# Reshaping a nanobody against dynein light chain

The target, a eukaryotic dynein light chain: MQFSKVIVKDTDMNDEMMELAIRVTACAMDRFQADMDVANYIKTQFNKKYGRSWHCIVGRRFGSDVSHEERSFIYFFLGDRAILLYKSG

The starting binder, a nanobody (VHH) of 118 residues: QLQLVESGGGLVQAGGSLRLSCTASGSVYRMGWFRQGPGKEREFVASILWELGAVYYADSVKGRFTISRDNAKNTLYLQMNSLKSEDTAVYYCAAALKPSPDRSYDHWGKGTRVTVSS

Residues are numbered sequentially along each chain, not by an antibody scheme.

The site on the target includes an exposed strand (Val6 to Lys9, and Thr11), loop residues such as Met13 and Asn14, and a helix. On that helix, acidic Asp15, Glu16 and Glu19 lie beside nonpolar Met18 and Ile22 and basic Arg23.

Nothing here has been tested at the bench; all structures and binding effects are computed. Each trial is compared with the parent sequence, the best design so far.

## Trial 1: E51S, L52F and Y56F

Binder Glu51 forms a salt bridge with target Arg23, close to the like charge of Glu19. Binder Leu52 rests on target Glu19, Ile22 and Arg23, and binder Tyr56 on target Val8 and Lys9. Are E51S, L52F and Y56F expected to increase affinity?

No; a large decrease is expected. Ser51 loses the salt bridge, Phe52 trades target Ile22 for Phe3, and Phe56 retains only target Val8. These losses may add up in this setting, but no single replacement can be blamed.

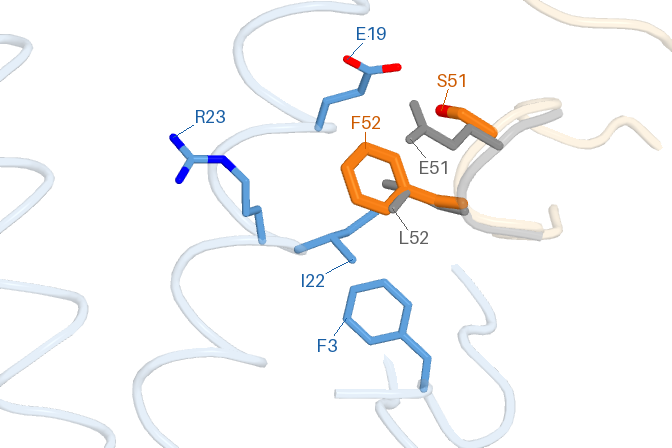
L52F and E51S near target Phe3, Glu19, Ile22 and Arg23, with old side chains gray, new ones orange and target residues blue. Here and below, any dashes link polar atoms that lie close in one sampled model; only those that persist from model to model count as bonds in the text.

## Trial 2: V55M and P101S

Binder Val55 pairs its backbone with target Val6 and Val8 and touches Ile7. The backbone of binder Pro101 hydrogen-bonds to target Arg71. Which direction does predicted binding move with V55M and P101S?

Upward, and both replacements enter the parent sequence. Met55 keeps the strand pairing and lies against target Lys5, while Ser101 only grazes target Asn14. Flexible, uncharged methionine may suit the lysine's hydrocarbon stem, though either replacement could explain the gain.

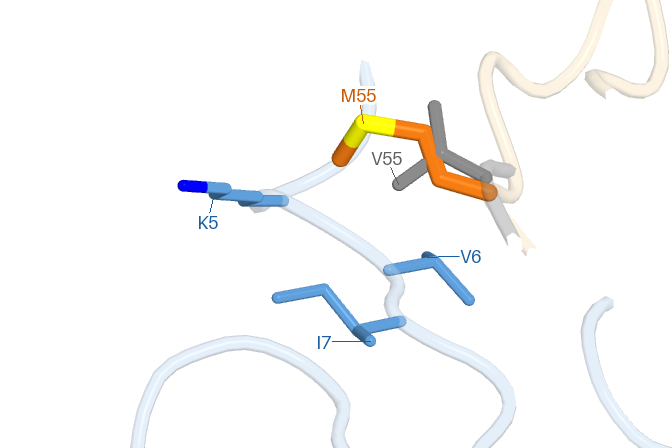
V55M beside target Lys5, Val6 and Ile7.

## Trial 3: E51Y and S101H

Binder Glu51 bridges to target Arg23, and binder Ser101 brushes target Asn14. True or false: relative to the parent sequence, E51Y and S101H are predicted to favor binding?

False; they are predicted to disfavor it. Tyr51 finds no lasting partner, although the His101 backbone bonds to target Arg71. A bulky ring may be a poor fit at one or both positions.

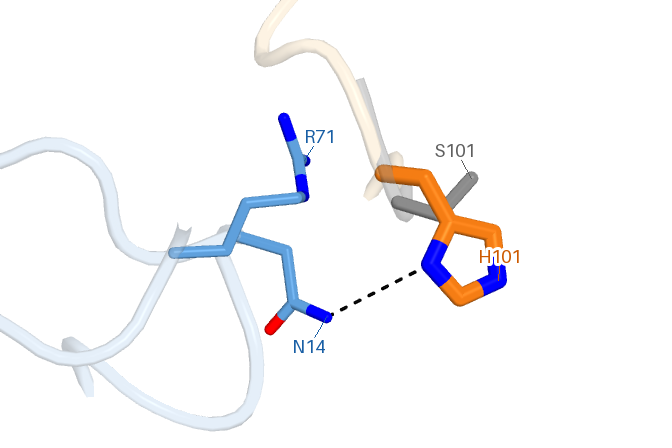
S101H with target Asn14 and Arg71.

## Trial 4: M55F and S100F

Binder Met55 touches target Lys5 and pairs with the strand, while binder Ser100 holds target Asp15 through backbone hydrogen bonds. In the model, do M55F and S100F tighten or loosen the complex?

They loosen the modelled complex greatly. The binder can no longer be placed reliably, so there are no contacts to show which phenylalanine causes trouble.

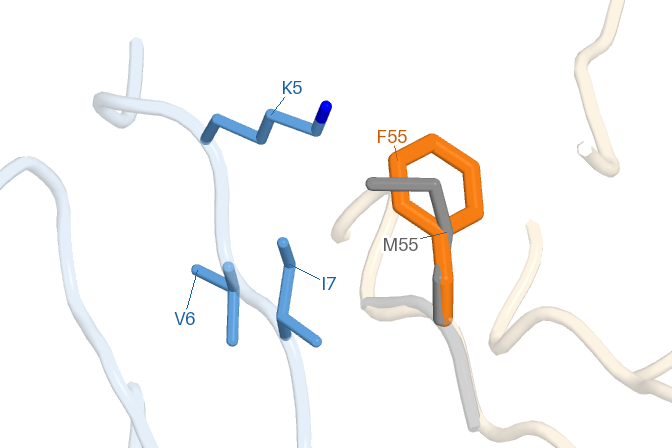
M55F alongside target Lys5, Val6 and Ile7.

## Trial 5: Y29W and R30Q

In the binder's first antigen-binding loop, Tyr29 leans on target Asp15 and hydrogen-bonds to Glu19. Binder Arg30 forms a salt bridge with that same aspartate. Are Y29W and R30Q expected to increase affinity?

No; a steep decrease is expected, and the binder's position becomes uncertain. Removing a hydroxyl and a positive charge together plausibly deprives the acidic helix of its partners.

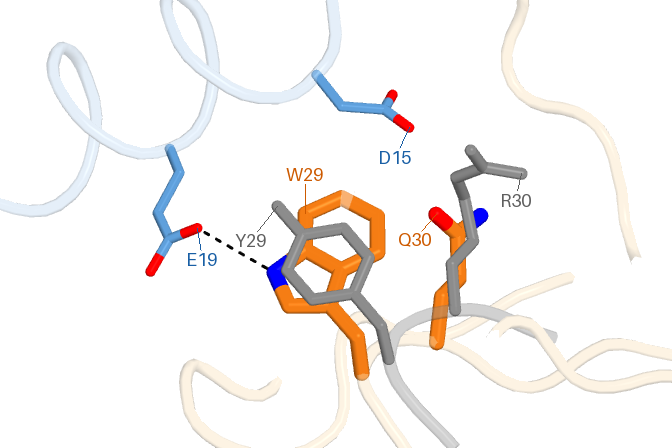
Y29W and R30Q with target Asp15 and Glu19.

## Trial 6: L49Y, L52D and R103N

Binder Leu49 touches target Met18, and binder Leu52 sits among target Phe3, Glu19, Ile22 and Arg23. Binder Arg103 bonds to the backbone of target Met13 and rests on Asn14. Which way does computed binding move with L49Y, L52D and R103N?

Sharply downward, with no dependable arrangement of the complex. Aspartate at 52 is a reasonable suspect, since it brings negative charge to a partly oily patch beside target Glu19. Shortening binder Arg103 may also contribute.

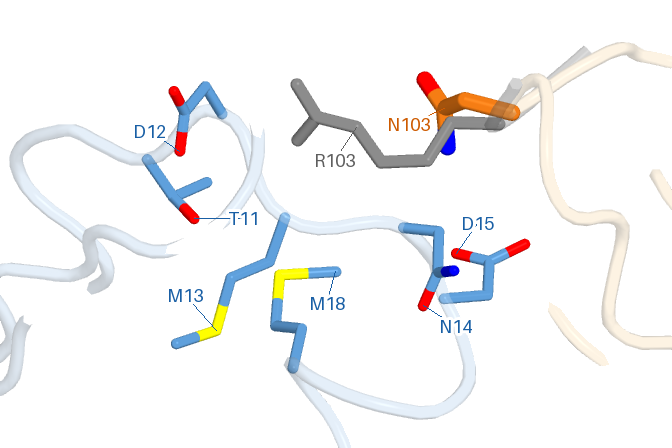
R103N, laid onto the earlier design's pose, near target Thr11 to Asp15 and Met18.

## Trial 7: Y29W, K98R and S100D

Binder Tyr29 contacts target Asp15 and Glu19. Binder Lys98 scarcely reaches that aspartate, while binder Ser100 hydrogen-bonds to it. True or false: Y29W, K98R and S100D would favor binding in the model?

False; they strongly disfavor modelled binding. Trp29 touches target Glu19 without a hydrogen bond, Arg98 has no steady partner, and Asp100 loses the backbone-to-backbone bond. Binder Leu49 and Glu51 also lose their contacts. An added acid beside target Asp15 and the missing tyrosine hydroxyl are both plausible costs.

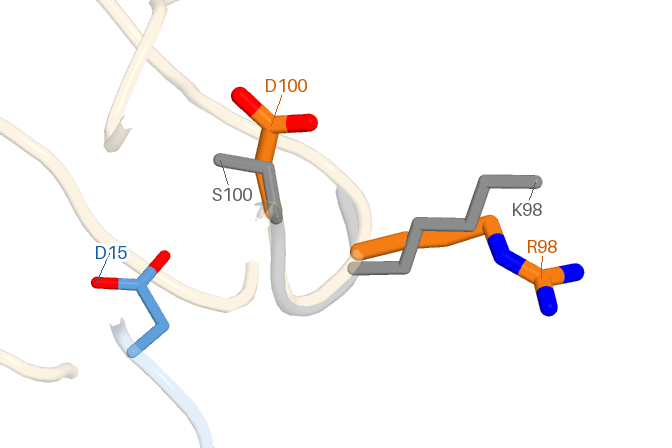
S100D and K98R around target Asp15.

## Trial 8: M55Y and Y56F

Along the strand, binder Met55 touches target Lys5, and binder Tyr56 covers target Val8, Lys9 and Asp10. Do M55Y and Y56F tighten or loosen the modelled complex?

They loosen it. Tyr55 preserves methionine's contacts, and Phe56 meets target Val8 and Met18. Binder Leu49 loses that methionine, and binder Glu51 loses its salt bridge. A rigid ring may suit position 55 less well, but the contacts do not settle the cause.

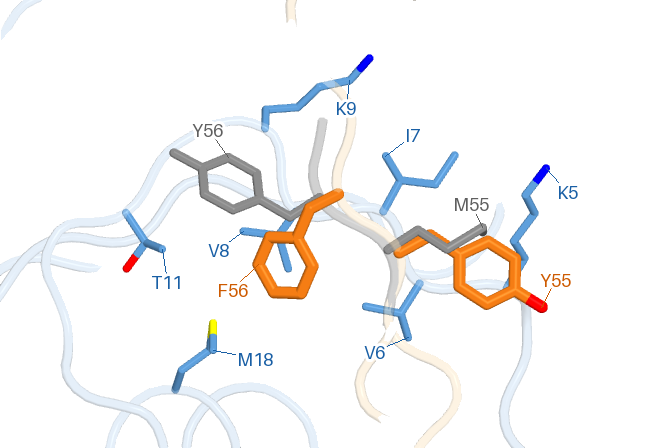
M55Y and Y56F with target Lys5 to Lys9, Thr11 and Met18.

## Trial 9: L52M and S100Q

Binder Leu52 nestles against target Phe3, Glu19, Ile22 and Arg23, and the backbone of binder Ser100 bonds to target Asp15. Are L52M and S100Q expected to raise affinity?

No; a decrease is expected. Both new residues keep the old contacts, and binder Pro99 even gains one with target Glu16. The contacts leave this decline unexplained.

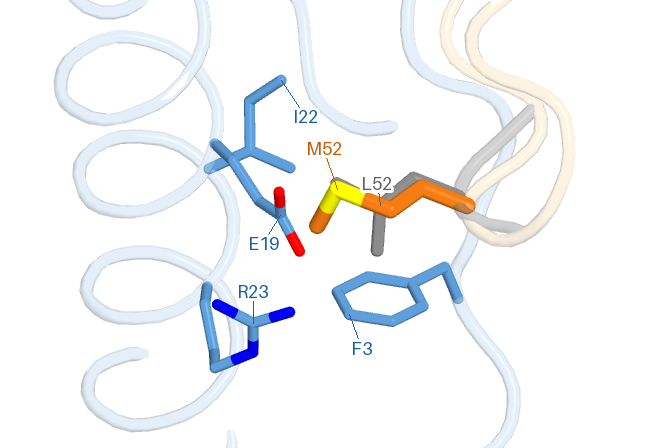
L52M among target Phe3, Glu19, Ile22 and Arg23.

## Trial 10: L49Y and Y56F

Binder Leu49 touches target Met18, while binder Tyr56 lies over target Val8, Lys9 and Asp10. Which direction does predicted binding take with L49Y and Y56F?

Upward, and both are carried forward. Tyr49 lies against target Met18 and Asp15 and hydrogen-bonds to the aspartate. Phe56 settles on target Val8, Thr11 and Met18. Binder Glu51 loses both its salt bridge and its like-charge contact.

Each replacement has appeared in a losing combination, so context matters. Together the rings may enclose target Met18 while the new hydroxyl engages the acid nearby.

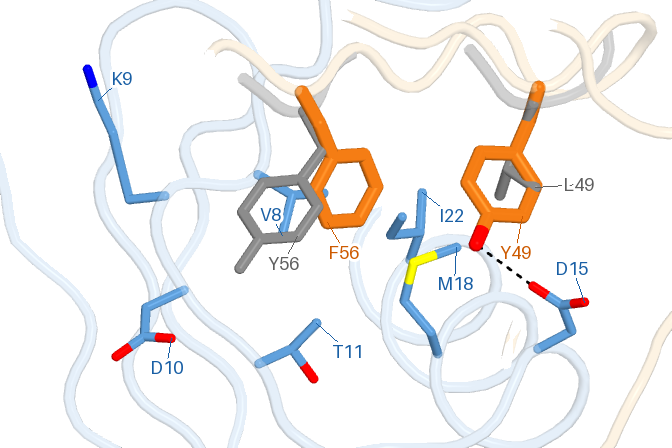
Y56F and L49Y near target Val8 to Thr11, Asp15, Met18 and Ile22.

## Trial 11: Y29R, P99Y and S100K

Binder Tyr29 engages target Asp15 and Glu19, binder Pro99 skims target Asp15 and Glu16, and binder Ser100 bonds to target Asp15. True or false: Y29R, P99Y and S100K are predicted to favor binding?

False; weaker binding is predicted. Tyr99 touches all three acids and hydrogen-bonds to target Glu19, and Lys100 keeps the backbone bonds, but Arg29 hardly meets the helix. Losing Tyr29 may outweigh the gains, even with more positive charge facing an acidic surface.

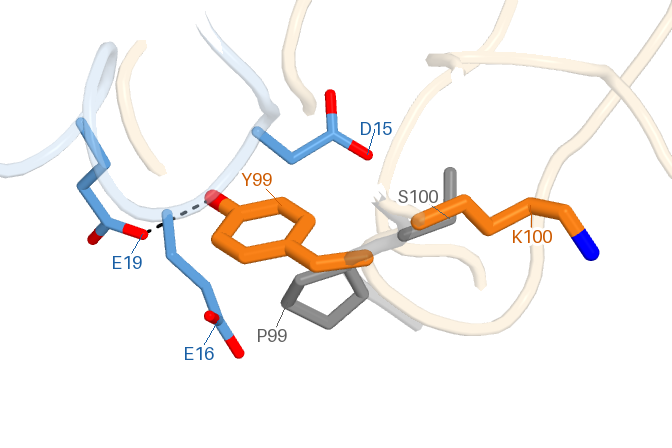
P99Y and S100K facing target Asp15, Glu16 and Glu19.

## Trial 12: Y49L, L52V and F56Y

Binder Tyr49 and Phe56 share target Met18, and binder Leu52 touches target Phe3, Glu19, Ile22 and Arg23. In the model, do Y49L, L52V and F56Y tighten or loosen the complex?

They loosen it. Leu49 makes only glancing contacts, Val52 falls short of target Glu19, and Tyr56 returns to target Val8 and Lys9. Binder Arg103 also releases target Met13 and Asp15. Undoing the aromatic pair probably contributes, and the smaller valine may too.

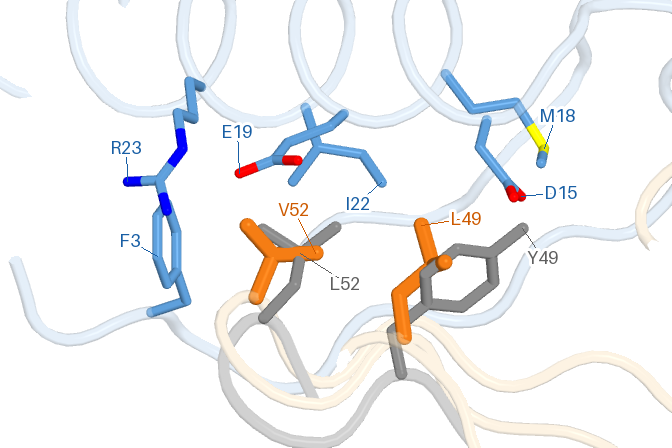
L52V and Y49L with target Phe3, Asp15, Met18, Glu19, Ile22 and Arg23.

## Trial 13: Y49L, M55T and F56Y

Binder Tyr49 holds target Asp15 and Met18, binder Met55 touches target Lys5, and binder Phe56 covers target Val8, Thr11 and Met18. Are Y49L, M55T and F56Y expected to increase affinity?

No; a large decrease is expected, although the salt bridge of binder Glu51 returns. Positions 49 and 56 resume their earlier contacts, and Thr55 keeps the strand pairing but loses target Lys5. Only Thr55 separates this variant from the design made in trial 2, so a short polar residue there may add to the cost of the reversions.

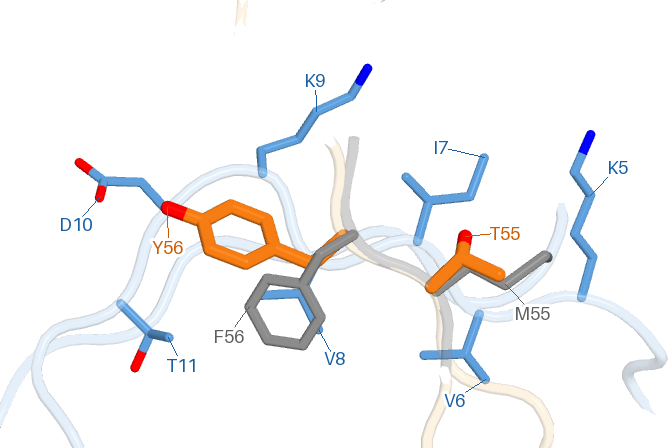
M55T and F56Y along target Lys5 to Thr11.

## Trial 14: L52F and R103G

Binder Leu52 contacts target Phe3, Glu19, Ile22 and Arg23. Binder Arg103 bonds to the backbones of target Thr11 and Met13 and lies across Asn14 and Asp15. Where does predicted binding go with L52F and R103G?

Far downward. Phe52 exchanges target Arg23 for Met18, while Gly103 makes no lasting contact. Because the ring stays well packed, the missing arginine is the likelier cause, and glycine may also make its loop floppier.

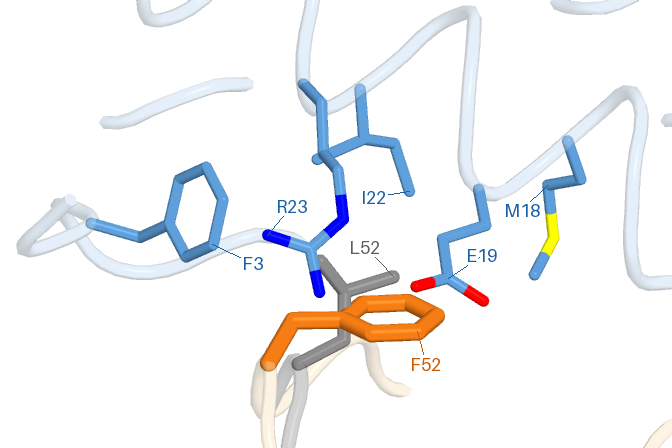
L52F beside target Phe3, Met18, Glu19, Ile22 and Arg23.

## Trial 15: E51S, L52F and A96G

Binder Glu51 and Ala96 have no steady partners on the target, while binder Leu52 still touches target Phe3, Glu19, Ile22 and Arg23. True or false: E51S, L52F and A96G would favor computed binding?

True, and all three join the parent sequence. Ser51 hydrogen-bonds to target Arg23, and Phe52 covers target Met18, Glu19 and Ile22. Gly96 stays out of steady contact, so any effect is probably indirect. Binder Ala54 loses target Val6, and binder Arg103 loses target Thr11 and Asn14.

E51S and L52F also appear in trial 1, where Phe52 misses target Met18 and Ile22. The changed surroundings may now let the pair sit better.

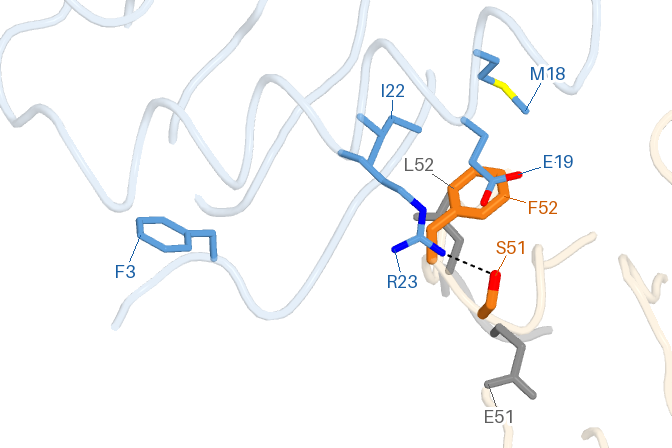
L52F and E51S near target Phe3, Met18, Glu19, Ile22 and Arg23.

## Trial 16: F52V and M55R

Binder Phe52 covers target Met18, Glu19 and Ile22, and binder Met55 lies along target Lys5. Do F52V and M55R tighten or loosen the computed complex?

They loosen it, despite added contacts from binder Tyr29 and Ser51 to target Glu19. Val52 no longer reaches target Met18. Arg55 keeps methionine's contacts but places a positive charge beside a lysine. Either change could account for the decline.

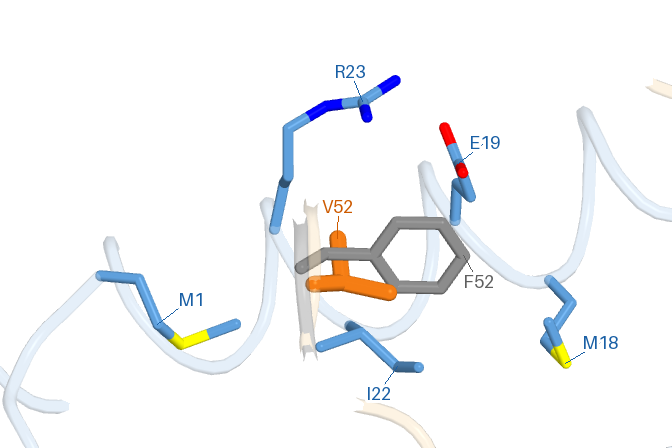
F52V with target Met1, Met18, Glu19, Ile22 and Arg23.

## Trial 17: P99L, S100W and S101T

Binder Pro99 rests on target Glu16. The backbones of binder Ser100 and Ser101 bond to target Asp15 and Arg71, respectively. Are P99L, S100W and S101T expected to increase affinity?

No; a large drop is expected. Trp100 leans on target Glu16, Leu99 and Thr101 make only faint contacts, and those backbone bonds disappear. Binder Ser51 also loses target Arg23. Removing proline while adding bulk probably reshapes the loop.

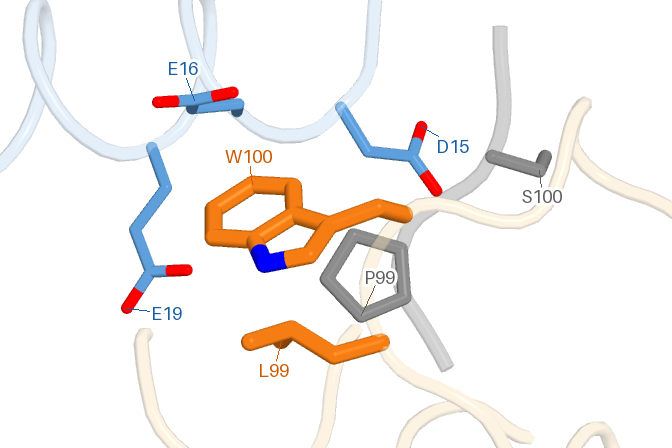
S100W and P99L against target Asp15, Glu16 and Glu19.

## The resulting design

The best design, from trial 15: QLQLVESGGGLVQAGGSLRLSCTASGSVYRMGWFRQGPGKEREFVASIYWSFGAMFYADSVKGRFTISRDNAKNTLYLQMNSLKSEDTAVYYCAAGLKPSSDRSYDHWGKGTRVTVSS

It carries L49Y, E51S, L52F, V55M, Y56F, A96G and P101S. It is predicted to bind far better than the starting nanobody, with a confidently modelled interface.

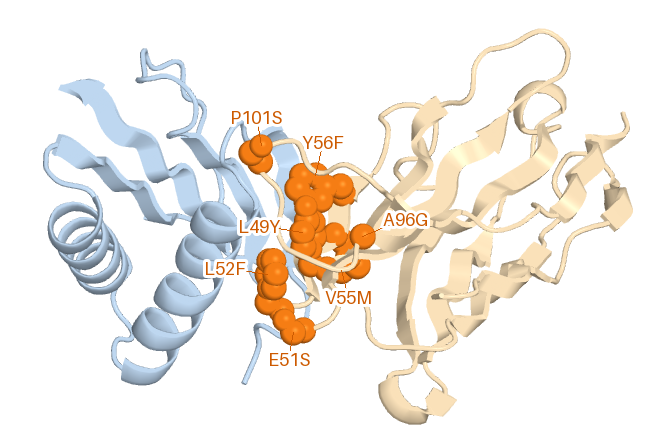
The whole final complex, with the target pale blue, the binder pale orange and side chains that differ from the start as orange spheres.

## What this target wants from a binder

The predictions favor an aromatic cluster around target Met18, supplied by binder Tyr49, Phe52 and Phe56. Beside it, they favor backbone pairing with target Val6 and Val8 at binder position 55, with a flexible, uncharged methionine reaching target Lys5.

The favored design meets target Asp15 with binder Tyr29, Arg30, Tyr49 and the backbone of a small Ser100. It also offers target Arg23 a small polar partner in Ser51, and keeps the long Arg103 to reach the backbone of target Met13.

The predictions disfavor combinations that remove binder Tyr29 or Arg103, put acid or bulk at 100, put valine or aspartate at 52, or give 55 a ring, a charge or a short polar side chain. Every trial changes several residues, so these preferences are inferences that may shift with the neighboring side chains.